Q: The target is ferredoxin from Veronia nyctiphanis.

Target sequence: MFTVHLMPSDEQFMVSEHQTILAAALEAGVRFPNRCQIGACATCLCQMIEGEVQYRLDPVMTAEEKAQGWVFTCQAYPKTDLVLQLD

Starting minibinder: PTLDDLMSEEYIDEFLTEEEKRLVKAEPDEENRKLMIARLIIHRAGQSKDKRIRRMGRRFRREFLRELRRWFKREGYSPRFIRRQLKNIERLL

Modelled complex:
């Protein structure tokens, strides 16, 4: 289990390595923008301030975009505790 | 231009993978399908080495963001959130 810390709201929720960040947020009752949930539409986009994620199915995102810290939370699984920016 | 212009079988065949076609076909909401297809085409067109394809993709960026703005407003997000989220999303078009 890992902790996701959302900024600037300071909301937190737990996420297992076997579930997406979005799925854990919704189960915890945390409001999270989402539509397609397959990494296409980008409504679930967050910027990762700290931590690491992995994808089973890569979202439509370039290597440069990943390096800038963009995360598709509907497809991303945690590898560490995370700090995410979602204004 | 409207996002309907991107929903042709020709564009879908050119820009979507077989897996993505299956996922889109499985999506029951028509507006979701349209946004999924549109971003995939716009983003991949923008990565093309062909200048004409890049220009084609750029034609639809404004309409895509307009549709997302409408949706975010319907979902009750604040104007500040919408502006920032669309700015972030635009970086991935």
């Amino acid at each position: 289990m890992f902790t996701v810390h959302l900024m600037p709201s300071d909301e937190q929720f737990m996420v297992s390595e076997h579930q997406t960040i979005l799925a854990a947020a919704l189960e915890a009752g945390v409001r999270f923008p989402n539509r397609c949930q397959i990494g296409a539409c980008a409504t679930c986009l967050c910027q990762m301030i700290e931590g690491e994620v992995q994808y089973r199915l890569d979202p439509v995102m370039t290597a440069e975009e990943k390096a800038q810290g963009w995360v598709f939370t509907c497809q991303a699984y945690p590898k560490t505790d995370l700090v995410l920016q979602l204004d | 231009p409207t996002l309907d212009d991107l929903m042709s079988e020709e564009y879908i065949d050119e820009f979507l993978t077989e897996e993505e076609k299956r996922l889109v076909k499985a999506e029951p909401d028509e507006e979701n399908r349209k946004l999924m297809i549109a971003r995939l085409i716009i983003h991949r067109a923008g990565q093309s080495k062909d200048k004409r394809i890049r220009r084609m993709g750029r034609r639809f960026r404004r309409e895509f963001l307009r549709e997302l703005r409408r949706w975010f407003k319907r979902e009750g997000y604040s104007p500040r959130f919408i502006r920032r989220q669309l700015k972030n999303i635009e970086r991935l078009l």

A: All structures and binding effects here are computed predictions, not experimental measurements.

Q: What does H43R do in the binder's fourth helix?

A: It is predicted to be harmless but brings no gain, so the starting design stays. Histidine lies against target V60 and M61 and hydrogen-bonds to E65. Arginine forms a salt bridge with E65 but gives up M61, and these effects may cancel.

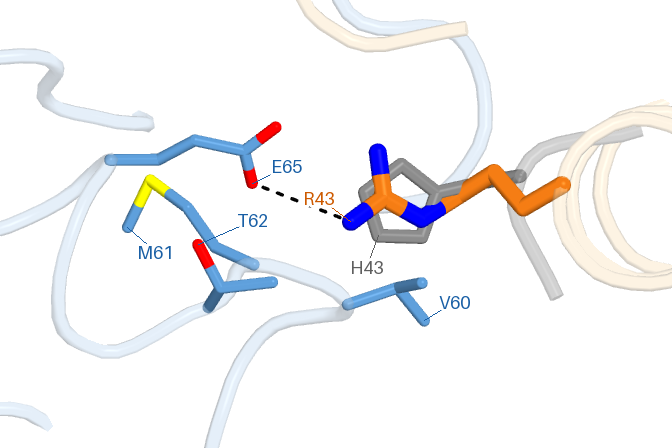
H43R is shown with the old side chain in gray, the new one in orange, and target V60, M61, T62 and E65 in blue. The close-ups each come from a single predicted structure, whose polar contacts are dashed; the discussion ignores those that don't recur across predictions.

Q: What about Y77W, in the loop between the binder's fifth and sixth helices?

A: This replacement is predicted to be helpful and is carried forward. Tyrosine touches target R31 and P33, while tryptophan also reaches F32. The larger ring probably covers this target loop more fully.

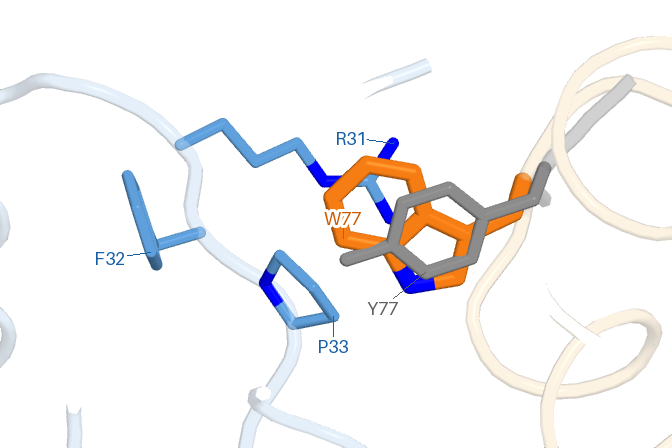
Y77W is shown beside target R31, F32 and P33.

Q: How does L35F/R74K/L92R fare?

A: It underperforms badly in silico and is dropped. Binder F35, in the fourth helix, adds contact with target C41, and K74, in the fifth, no longer holds a positive charge near target R35. In the sixth helix, R92 gains a salt bridge to target E65 but loses leucine's contacts with L45, M61 and W70. A charge may suit that largely nonpolar patch poorly, though this round does not isolate it.

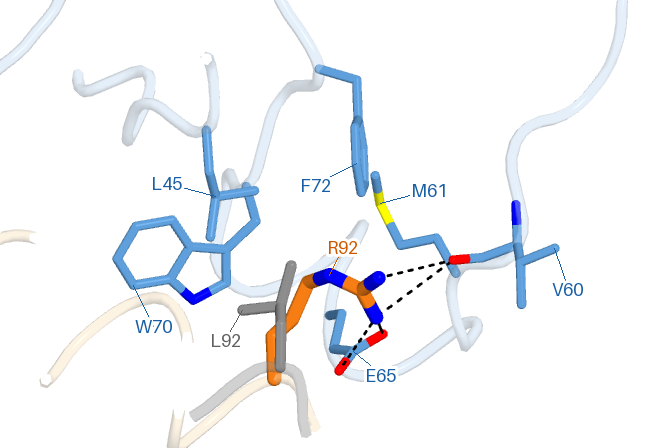
L92R is shown with target L45, V60, M61, E65, W70 and F72.

Q: And L92N alone?

A: Predicted binding is about the same, so the best design so far stands. Asparagine still meets target L45, E65 and W70 while letting go of target M61 and F72. A large hydrophobic side chain seems optional here.

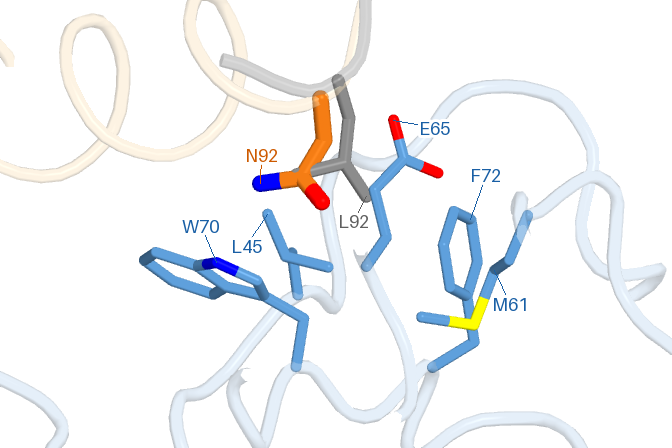
L92N is shown with target L45, M61, E65, W70 and F72.

Q: What comes of the round with L23R/H43R/F72V/N88I?

A: The set is predicted to be very harmful and is discarded. Binder position 23, in the third helix, loses its hydrophobic contact with target I38, and V72, in the fifth, scarcely reaches target T43, where phenylalanine rests. Binder I88, in the sixth, adds contact with target L45. Since H43R alone is neutral in an earlier round, the other replacements are likelier causes.

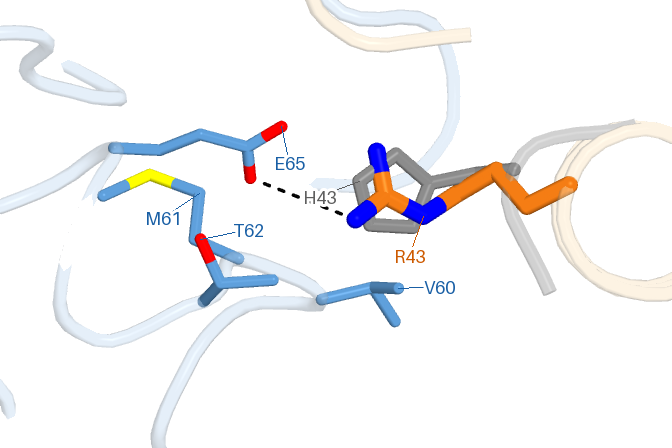
H43R is shown with target V60, M61, T62 and E65.

Q: What happens with F64L in the fifth helix?

A: The design is predicted to bind more weakly, and leucine is not kept. Phenylalanine only grazes target C41, and leucine makes no lasting contact. Binder R39 and H43 also lose some packing against the target, so the ring may help position other interface residues.

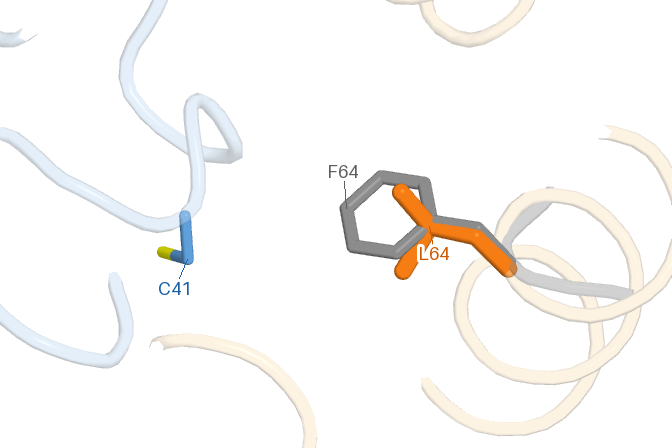
F64L is shown near target C41.

Q: How about E31M/L40I/F72E/I89A?

A: It underperforms severely in silico and is set aside. No reliable bound arrangement emerges, so the new contacts are unknown. Beforehand, binder E31 pairs with target R35, L40 meets target A40 and V60, F72 meets target T43, and I89 meets target A42. Charging or shrinking hydrophobic side chains there plausibly disrupts the interface, but no single replacement can be blamed.

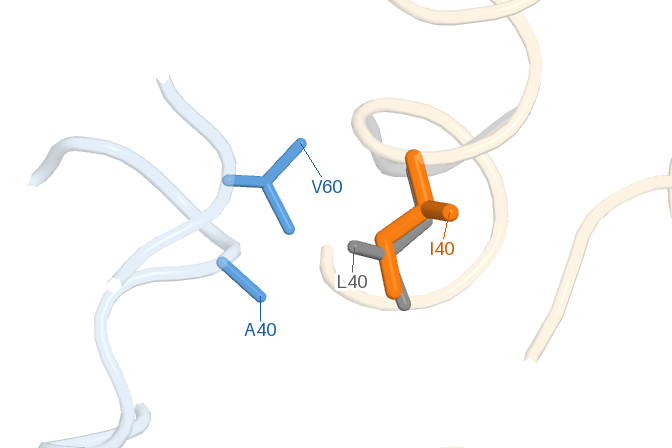
L40I is shown with target A40 and V60.

Q: What does I53T/F64Y/L92N do?

A: This design is predicted to bind more tightly and becomes the best design so far. Binder Y64 hydrogen-bonds to the backbone of target C41, which phenylalanine only brushes. Position 53, also in the fifth helix, stays off the interface, and N92 again keeps target L45, E65 and W70. With L92N neutral alone, the tyrosine hydroxyl is a plausible explanation, although its effect is not separated from the others.

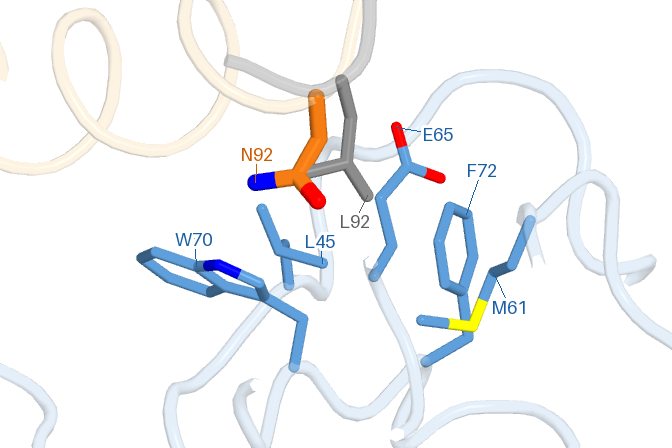
L92N is shown among target L45, M61, E65, W70 and F72.

Q: And R44Q, in the fourth helix?

A: It is predicted to be harmful, so arginine stays. With glutamine, a faint contact with target V60 disappears, and binder R39 loses contact with target A42 and F72. Binder R44 may therefore matter indirectly, by helping to seat this helix.

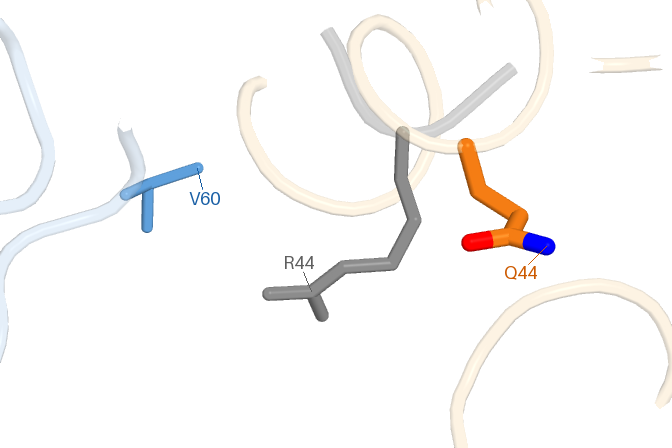
R44Q is shown near target V60.

Q: How does H43R behave on this background?

A: The replacement is again predicted to be harmless, without an advantage, and is not adopted. Arginine trades the hydrogen bond to target E65 for a salt bridge and loses target M61, apparently an even exchange.

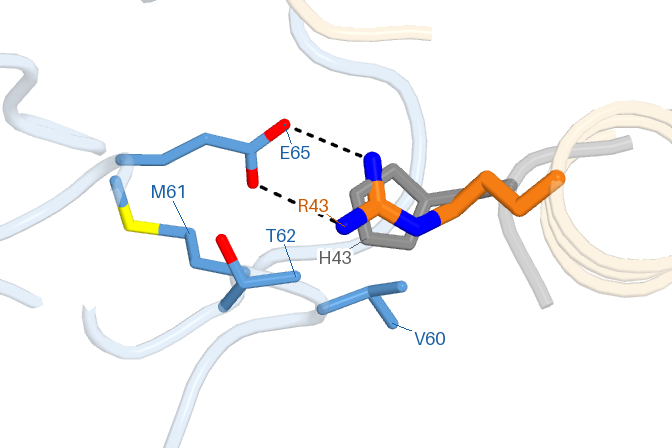
H43R is shown beside target V60, M61, T62 and E65.

Q: What about L23I/L35V/E75L?

A: Predicted binding is much weaker, and none is kept. The three positions retain their respective contacts with target I38, R35 and the R31 backbone, so these do not explain the drop. Elsewhere, binder R39 loses packing with target V60 and F72, and binder H43 loses its hydrogen bond to target E65, hinting at a shifted fourth helix.

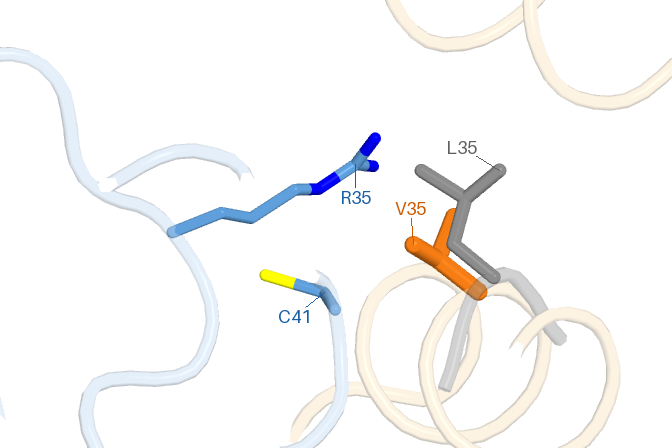
L35V is shown with target R35 and C41.

Q: How does the round with L35Y/G76T/W77Y/R91K go?

A: It underperforms by a wide margin in silico and is dropped. Binder Y35 gains contacts with target A40 and C41, but T76 loses glycine's backbone hydrogen bond to target R31. Binder Y77 gives up target F32, and K91, in the sixth helix, hardly reaches target W70, which arginine lies against. Threonine may strain a loop shape that glycine allows, though the causes are entangled.

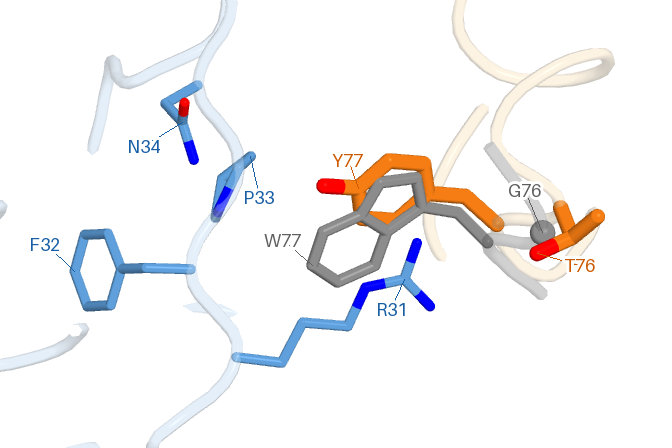
W77Y and G76T are shown with target R31, F32, P33 and N34.

Q: And L23G/R39Y/W77F?

A: Together they are predicted to be very harmful and are rejected. In the fourth helix, R39 hydrogen-bonds to the backbones of target A40 and V60, and tyrosine makes neither bond. Binder G23 nearly loses target I38, and F77 misses target F32. Any of these losses could contribute.

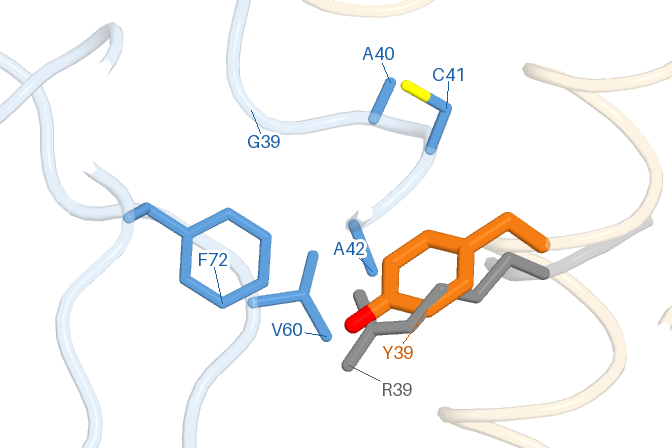
R39Y is shown with target G39, A40, C41, A42, V60 and F72.

Q: What follows from T2S/H43R/R61A/E90N?

A: It outperforms the best design so far in silico, and all four are carried forward. Binder R43 forms a salt bridge to target E65 but gives up histidine's contacts with V60 and M61, while binder positions 2, 61 and 90 have no stable target contact before or after. Binder E27 and N32 gain contacts with target I38 and C36, but they also do so with H43R alone, which is neutral. The contacts leave this improvement unexplained.

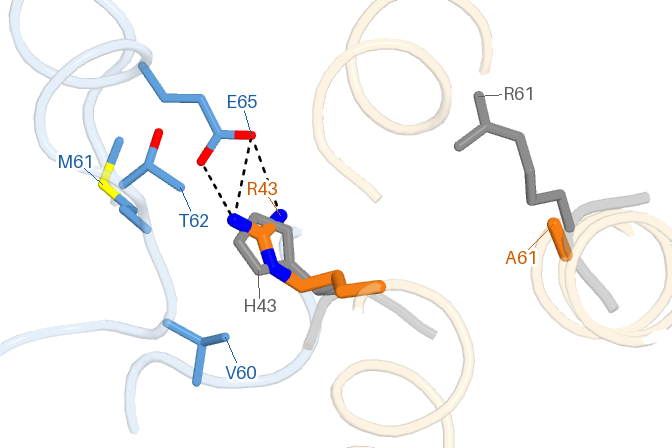
H43R and R61A are shown with target V60, M61, T62 and E65.

Q: What about E67D/F81M/I89K/N92S?

A: The design is predicted to bind far more weakly and is discarded. Binder D67, in the fifth helix, keeps the salt bridge to target R35. In the sixth helix, however, M81 loses target P33 and L86, K89 leaves target A42 for T43 and L45, and S92 loses target L45 and W70. Reduced nonpolar packing along this helix is a likely cause.

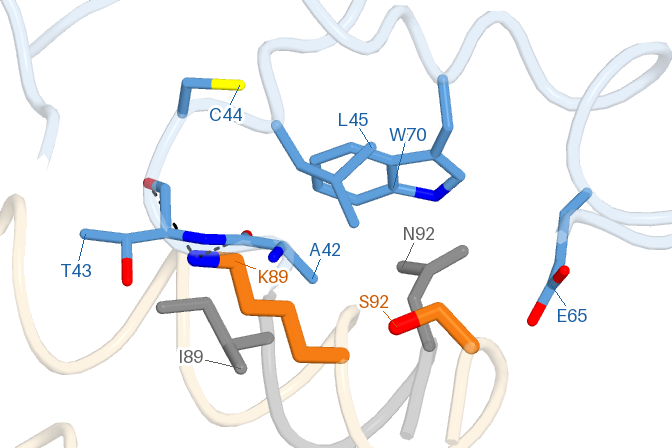
N92S and I89K are shown with target A42, T43, C44, L45, E65 and W70.

Q: How does E31D/R39I/E75D fare?

A: It is predicted to be strongly harmful and is not kept. Both aspartates preserve the glutamates' contacts, but binder I39 touches only target C41. Isoleucine lacks arginine's reach and side-chain hydrogen bonds, making it the main suspect, though this round does not test it alone.

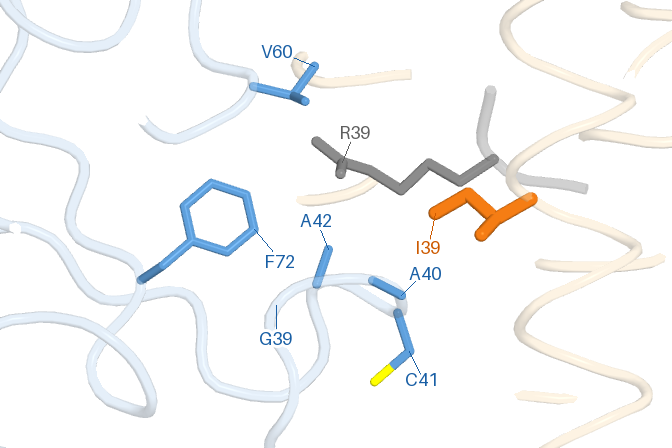
R39I is shown with target G39, A40, C41, A42, V60 and F72.

Q: And W77Y by itself?

A: It performs about equally in silico, so tryptophan stays. Tyrosine keeps target R31 and P33 and now hydrogen-bonds to the F32 backbone. That bond, absent in the starting design, may make up for the smaller ring.

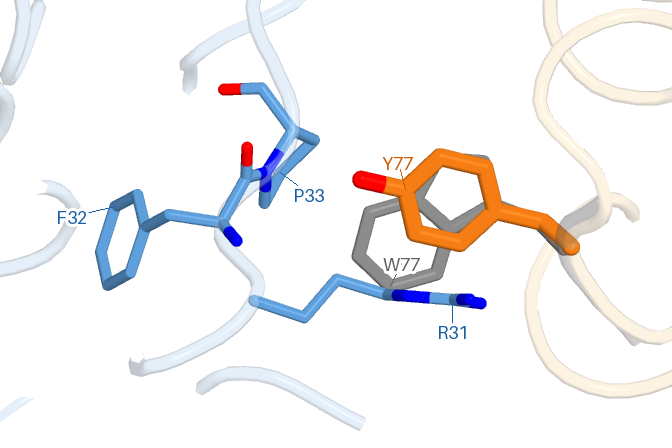
W77Y is shown with target R31, F32 and P33.

Q: What does E31S do in the fourth helix?

A: It is predicted to be harmless, with no gain, and is not adopted. Both side chains only skim target R35, so little seems to depend on this contact.

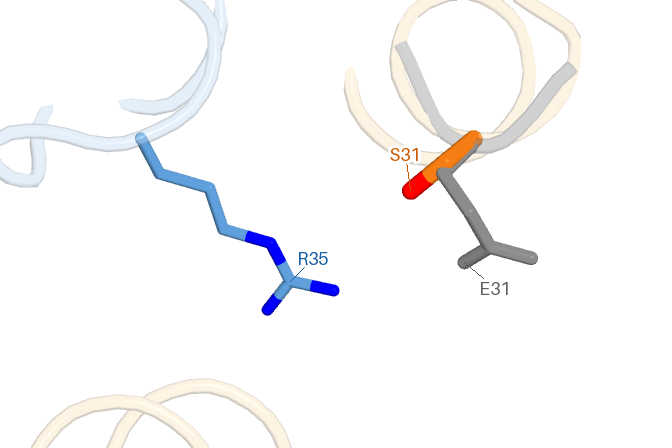
E31S is shown near target R35.

Q: Which design is best overall?

A: The one carrying T2S/H43R/I53T/R61A/F64Y/Y77W/E90N/L92N, which far outperforms the start in silico and has a confidently predicted interface.

Final sequence: PSLDDLMSEEYIDEFLTEEEKRLVKAEPDEENRKLMIARLIIRRAGQSKDKRTRRMGRRFAREYLRELRRWFKREGWSPRFIRRQLKNINRNL

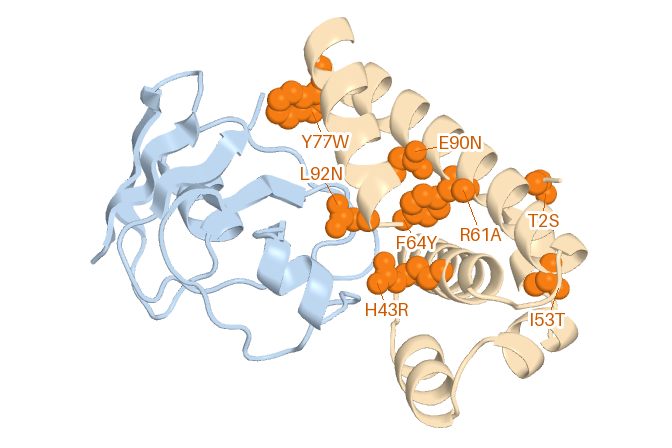
The final complex is shown with the target in pale blue, the binder in pale orange, and side chains that differ from the start as orange spheres.

Q: What does this target want from a binder?

A: The predictions favor side chains that hydrogen-bond to its backbone: binder R39 to target A40 and V60, Y64 to target C41, and Q85 to target T43 and L45. Around these they favor nonpolar cover, with binder W77 over target R31 to P33, F81 against target P33 and L86, F72 against target T43, and I89 against target A42. Tyrosine can also serve at binder position 77 in the final design, while histidine or arginine is tolerated at 43, and leucine or asparagine at 92.

They disfavor leucine at binder position 64 and glutamine at 44. They also argue against replacing binder R39 or G76, or shrinking or charging the binder's hydrophobic side chains at 23, 72, 81 and 89, although that evidence comes from combined replacements.